The target was the LecA/PA-IL family lectin from the Brucella/Ochrobactrum group: MDEQNSWTGLVPANKERGQTTGLQLRKGDFISVVASGYIRYGTKSRQISDPLSTIPSEIGDDPYYPIATARLTALIGNDGIRYPIGTGVLNWSVPTDGELRFLFRDSPGDYGDNHGAFEVTVQVQRRMIVTIIG

The starting binder was a nanobody, numbered here sequentially rather than by an antibody scheme: QLQLVESGGGLVQAGGSLRLSCTASGSNQEMGWFRQGPGKEREFVALIDLVFGRTYYVDSVKGRFTISRDNAKNTLYLQMNSLKSEDTAVYYCAAVAMSADEDETYWGKGTRVTVSS

In silico complex, binder last:
């Protein structure tokens, strides 16, 4: 079995470079992701987040809570884009080639005080494109 | 630099409706609405998940406000119905670019909504 089509693991809030999955994606593959859990990104009682991190009214009333901070994101290869996965996706078409990583979004250098992890499950549905050259 | 242009604020009677608009200069942003009422801190109102189309609302506006986006126009909307005096605020459009080398939330200048009773 040379090609992994699923991953289940923890995405720690304190990993600034993200959590690798070993899943090598190709543009046109589809992934489905489910994420759950809570992390703490600060010392105040309201600095706790779920993978969405965009609904502070019930969990926290912090007026400085930015839209994207403390959200679960995906990185694919080295294209420099954080894809806003949140609590998950269903049959999302992979936009670029590369290894799938997951990253709790925080500012560079601010990861040291973060605690906890999201539990994440990924399923890949491969699209095989065979190009005969020459 | 991402730019956000808001419109649609104004004076409206309680029970009335307004539709706010926010046009973004870039694409593939996560966008939402926040508001700041008199003497209050800025608070979350609504968010639309660009990638999956999910919507999220603060409890006080559920059933009355609807967030939506026109991807062709790169425009975010907030339809506000059954307005109450406590909805009086400056409403801000907010966005985050998806680029990993950007670490900021971008804010519009705000549009004022005044609900008179």
């Amino acid at each position: 079995m040379d090609e992994q089509n699923s991953w289940t693991g923890l995405v720690p809030a304190n990993k600034e470079r993200g959590q690798t999955t070993g899943l090598q994606l190709r543009k046109g593959d589809f992934i489905s992701v489910v994420a759950s859990g809570y992390i703490r990104y600060g010392t105040k009682s309201r600095q706790i987040s779920d993978p969405l991190s965009t609904i502070p009214s019930e969990i926290g009333d912090d007026p400085y809570y930015p839209i994207a901070t403390a959200r679960l994101t995906a990185l694919i290869g080295n294209d420099g884009i954080r894809y806003p996965i949140g609590t998950g996706v269903l049959n999302w078409s992979v936009p670029t080639d590369g290894e799938l990583r997951f990253l709790f979004r925080d500012s560079p250098g601010d990861y040291g005080d973060n605690h906890g992890a999201f539990e994440v499950t990924v399923q890949v549905q491969r699209r095989m494109i065979v190009t005969i050259i020459g | 630099q991402l730019q956000l242009v808001e419109s649609g604020g104004g004076l409206v009677q309680a029970g009335g409706s307004l539709r706010l608009s926010c046009t973004a200069s870039g694409s593939n942003q996560e966008m939402g609405w926040f508001r700041q009422g008199p003497g209050k801190e800025r608070e979350f109102v609504a968010l639309i998940d660009l990638v999956f189309g999910r919507t999220y609302y603060v409890d006080s506006v559920k059933g009355r406000f609807t967030i939506s986006r026109d991807n062709a126009k790169n425009t975010l909307y907030l339809q506000m119905n059954s307005l109450k005096s406590e909805d009086t605020a400056v409403y801000y459009c907010a966005a985050v670019a998806m680029s990993a080398d950007e670490d900021e939330t971008y804010w519009g200048k705000g549009t004022r909504v005044t609900v008179s009773s």

The site lay mostly on target loops. The nanobody's CDR2 covered a hydrophobic patch of target P84, I85, V89 and the strand residue W92, while CDR3 ran alongside target G80 to Y83. CDR1 reached target R71, and the binder's framework residues F34 and L47 rested against target I67.

All structures and binding changes were computed, not measured in the lab. Each mutant was made from the best design so far, called the reference, and compared with it.

The first swap, E102Q, neutralized a CDR3 glutamate whose backbone hydrogen-bonded to target R82 and R105. When it came to predicted binding, this mutant stayed about level with the reference, which was retained. Q102 kept the bond to R82 and touched target P108. Elsewhere, new salt bridges appeared while backbone bonds from binder M98 and A100 vanished, so gains and losses may have cancelled.

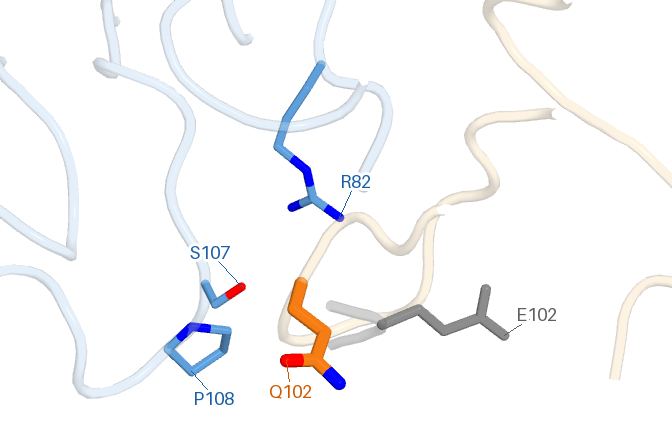
E102Q is shown with the old side chain in gray, the new one in orange, and target R82, S107 and P108 in blue. Here and below, any dashes link polar atoms that lie close in one sampled model; the text goes by what most predictions agree on, which may be fewer bonds.

S99T added a methyl group to a CDR3 serine that hydrogen-bonded through its backbone to target R82. Given this swap, the mutant was expected to surpass the reference in binding, and T99 was carried forward. The backbone bond persisted, binder D103 gained a salt bridge to R82, and some packing shifted elsewhere. Threonine's branching restricts the backbone, so it may have helped by shaping the loop.

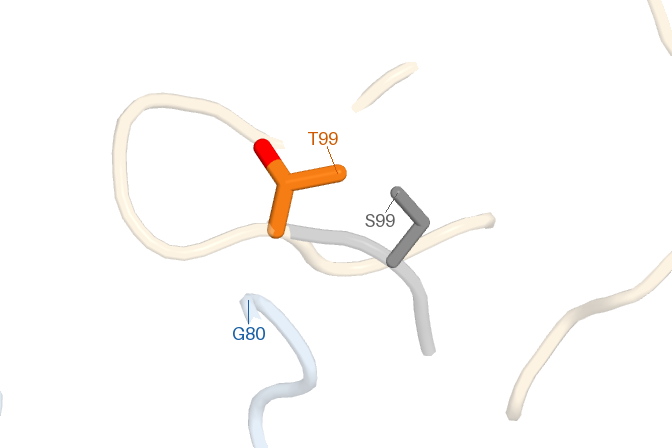
S99T is shown with target G80.

R54S shortened a CDR2 arginine that donated hydrogen bonds to the backbone of target I85 and G88. Versus the reference, it was predicted to bind far worse. The mutant could not be placed reliably on the target, but serine was probably too short to reach those backbone carbonyls.

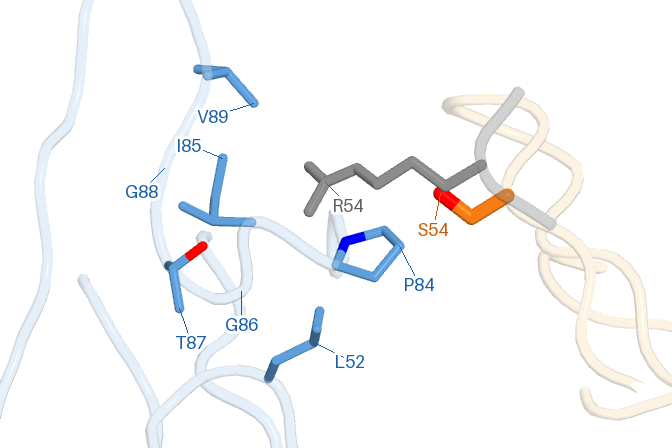
R54S is shown with target L52 and the stretch from P84 to V89.

V96W put a large aromatic side chain at the start of CDR3, where valine lay against target I67. Computationally, this mutant bound less well than the reference. Its pose was too uncertain to read contacts from, though tryptophan may have needed more room than the site offered.

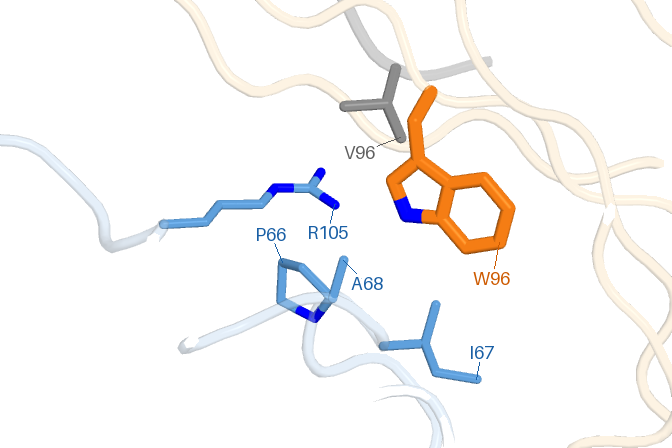
V96W is shown with target P66, I67, A68 and R105.

E30Y replaced a CDR1 glutamate that touched target I67 and formed a salt bridge with target R71. In this mutant, the modelled interaction was greatly strengthened, making E30Y/S99T the reference. Y30 packed against target T69 and P84 and hydrogen-bonded to the backbone of target A70. Binder Q29 and R54 also gained packing, on target P84 and L52 respectively. Exposed salt bridges often contribute little because water competes for both charges, so a ring that covered surface and still offered a hydroxyl was plausibly the better fit.

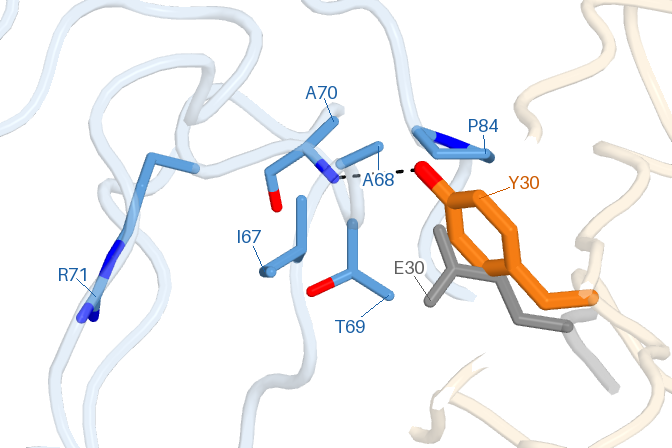
E30Y is shown with target I67 through R71 and P84.

F52I exchanged an aromatic ring for a branched aliphatic side chain in CDR2, where phenylalanine covered target P84, I85, V89 and W92. With this swap, predicted binding got far worse. No dependable pose emerged, but the result suggested that hydrophobicity alone could not replace the ring's reach and flat face.

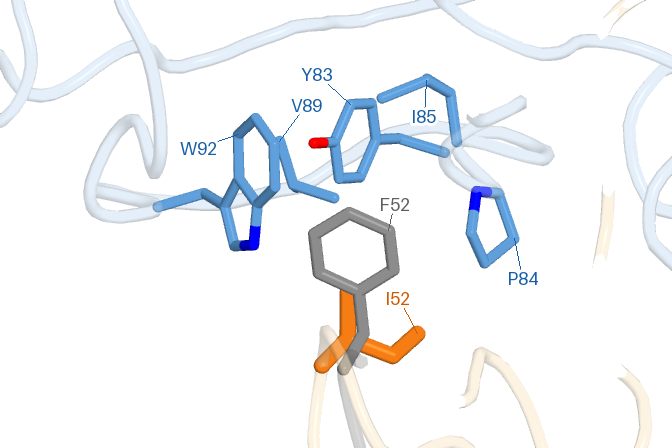
F52I is shown with target Y83, P84, I85, V89 and W92.

A97R introduced a long, positive side chain at a CDR3 alanine that had no consistent contact with the target. The mutant was expected to outdo the reference in binding, so E30Y/A97R/S99T took over that role. R97 made no lasting contact either, leaving the gain unexplained by the interface. An effect on the shape or charge balance of this acidic loop was one possibility.

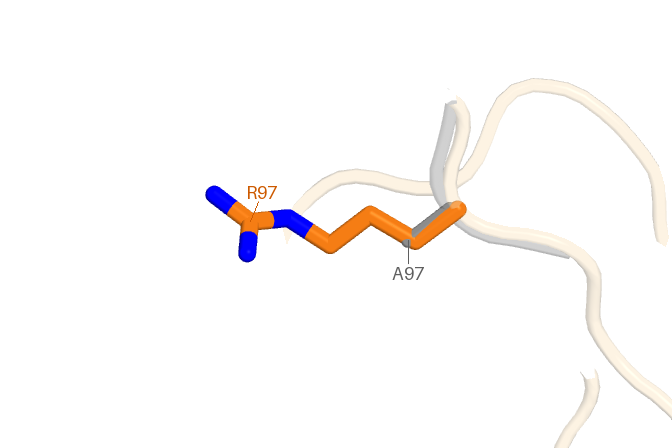
A97R is shown with no target residue close enough to be drawn.

Q29D placed a shorter, acidic residue in CDR1, where glutamine hydrogen-bonded to the backbone of target R82 and leaned on target P84. Against the reference, its computed binding was far poorer. The complex was too uncertain to inspect. Aspartate lacks glutamine's reach and its amide donor, however, and probably could not have kept the bond.

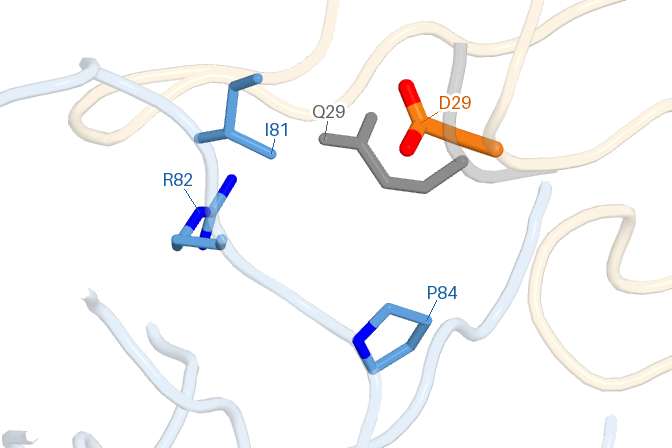
Q29D is shown with target I81, R82 and P84.

D49T removed the charge from a CDR2 aspartate that only grazed target P84. Computationally, the binder carrying it compared very unfavorably with the reference. It had no trustworthy pose, and the faint original contact did not explain so large a loss.

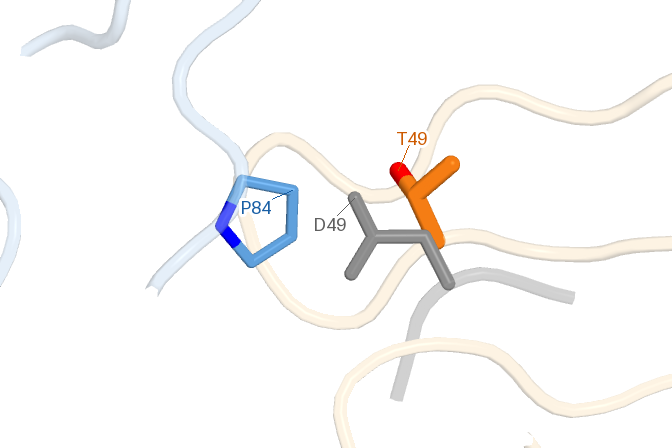
D49T is shown with target P84.

D49G removed that same side chain at the edge of target P84 altogether. In this mutant, the predicted interaction was greatly weakened. Glycine made no persistent target contact. Since both a branched and a flexible replacement fared badly, aspartate may have served within the binder, holding CDR2 in shape.

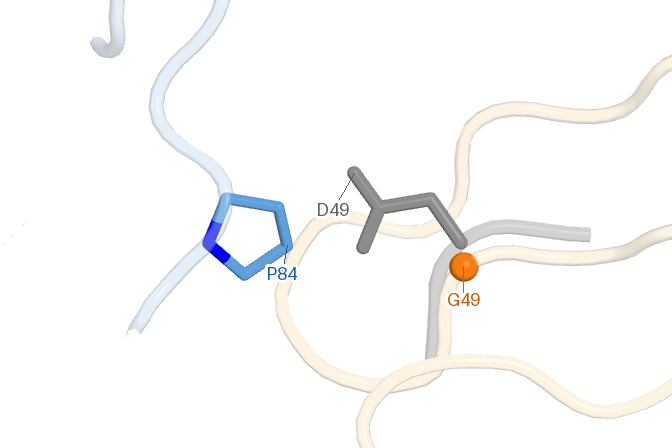
D49G is shown with target P84.

F52L put leucine in place of the CDR2 ring lying across target P84, I85, V89 and W92. When it came to this swap, modelled binding fell steeply. Leucine retained only the contact with V89, and binder R54 lost its packing on target L52 and its bond to the P84 backbone. The ring therefore seemed both to cover the patch and to help position its neighbor.

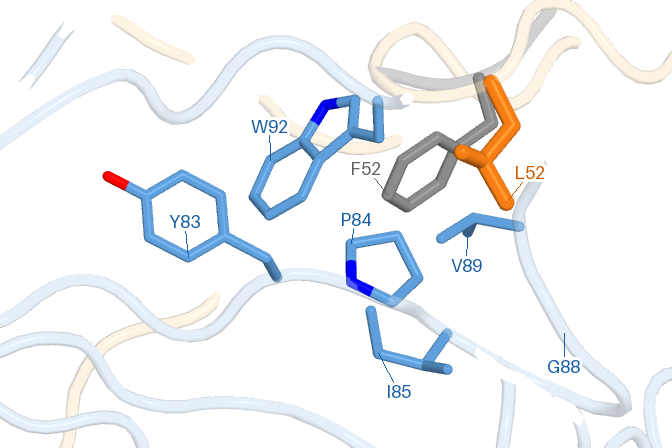
F52L is shown with target Y83, P84, I85, G88, V89 and W92.

D103W replaced a CDR3 aspartate that formed salt bridges with target R82 and R105 and also packed against the latter. Given this swap, the mutant was expected to fall far short of the reference in binding. Tryptophan lay against R82, but the salt bridges were gone, and binder V51 lost touch with target W92. Aromatic rings can stack on arginine, yet these neighboring positive charges apparently suited a carboxylate much better.

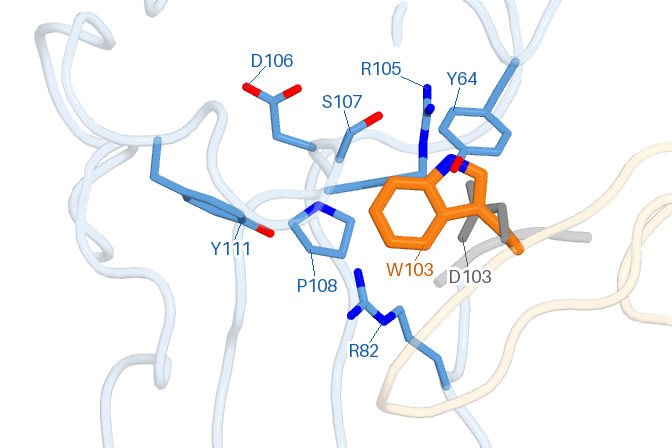
D103W is shown with target Y64, R82, R105 through P108, and Y111.

M98V shortened a CDR3 methionine that packed against target T69 and R82 and shared a backbone-to-backbone hydrogen bond with R82. Versus the reference, it was predicted to bind much more weakly. Its placement on the target remained unresolved. Valine branches close to the main chain and may have both lost reach and disturbed the backbone pairing.

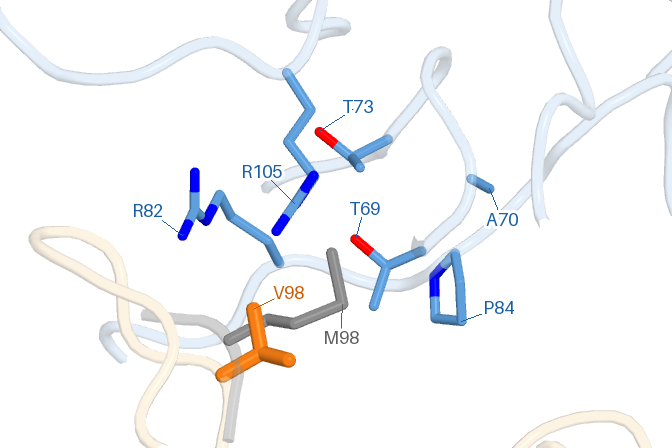
M98V is shown with target T69, A70, T73, R82, P84 and R105.

R54K kept the positive charge of the CDR2 arginine, which by then touched target L52 and bonded to the backbone of target P84, I85 and G88. Computationally, the mutant bound less favorably than the reference. Lysine held only the bond to G88. Together with the larger loss for serine, this suggested that length and charge helped, but that arginine's broad guanidinium group was needed to bridge the carbonyls.

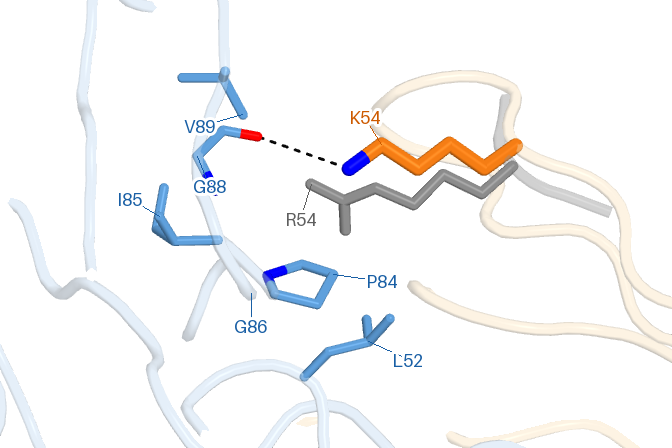
R54K is shown with target L52, P84, I85, G86, G88 and V89.

M98T brought a small polar residue to the CDR3 position where methionine lay against target T69 and R82. In this mutant, the computed interaction was much weaker. Threonine hydrogen-bonded to the R82 backbone, but methionine's packing and main-chain pairing disappeared. Binder Q29 shifted from target R82 and P84 to I81, and binder T105 left target P66. As with valine, a short, branched side chain seemed unable to stand in for a long, flexible one.

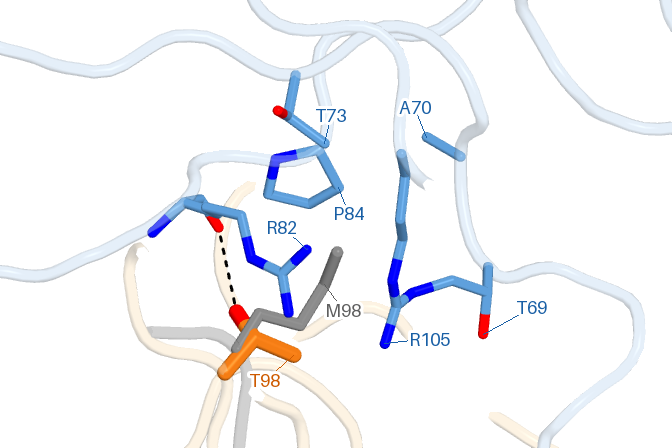
M98T is shown with target T69, A70, T73, R82, P84 and R105.

F52D set a carboxylate where the CDR2 phenylalanine met target P84, I85, V89 and W92. With this swap, predicted binding dropped sharply. Aspartate merely brushed target G88 and V89, while binder R54 lost its contact with target L52 and its bonds to the P84 and I85 backbone. A small charged group is costly to bury and probably left the hydrophobic patch uncovered.

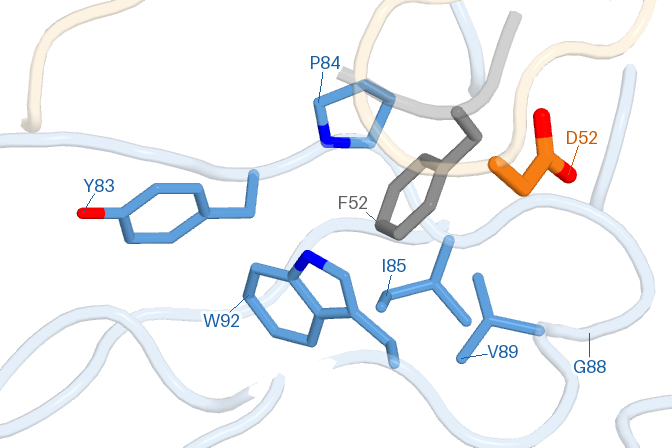
F52D is shown with target Y83, P84, I85, G88, V89 and W92.

The best design in the series was E30Y/A97R/S99T. Its predicted binding ranked far above that of the start, although confidence in its modelled interface was moderate.

Its sequence was: QLQLVESGGGLVQAGGSLRLSCTASGSNQYMGWFRQGPGKEREFVALIDLVFGRTYYVDSVKGRFTISRDNAKNTLYLQMNSLKSEDTAVYYCAAVRMTADEDETYWGKGTRVTVSS

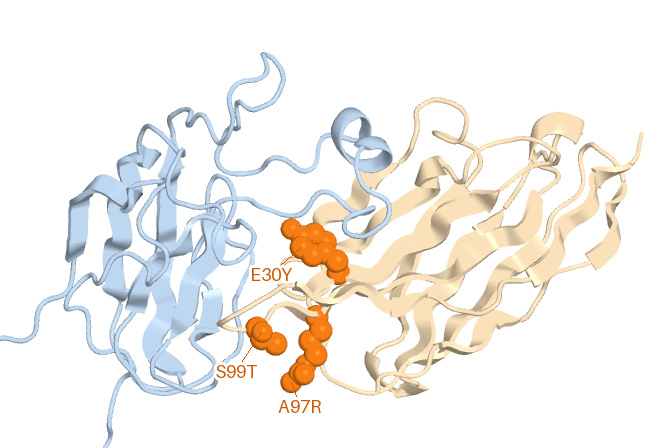
The whole final complex is shown with the target in pale blue, the binder in pale orange, and the E30Y/A97R/S99T side chains as orange spheres.

Overall, the predictions favored a binder that covered the surface around target P84 with aromatic rings and hydrogen-bonded to the exposed backbone of nearby loops. Binder F52 suited the patch of target P84, I85, V89 and W92, while binder Y30 combined packing on target T69 and P84 with a bond to the A70 backbone. Long hydrogen-bond donors were preferred at binder Q29 and R54, a flexible hydrophobic chain at M98, and an acid at D103 facing target R82 and R105. Binder D49, R97 and T99 were also favored, probably for indirect reasons.

The predictions argued against shortening binder residues 29, 54 or 98, placing tryptophan at 96 or 103, and treating D49 as dispensable because it scarcely met the target. Even conservative swaps such as F52L and R54K were disfavored, suggesting that this site called for particular side-chain shapes as well as the matching hydrophobicity or charge.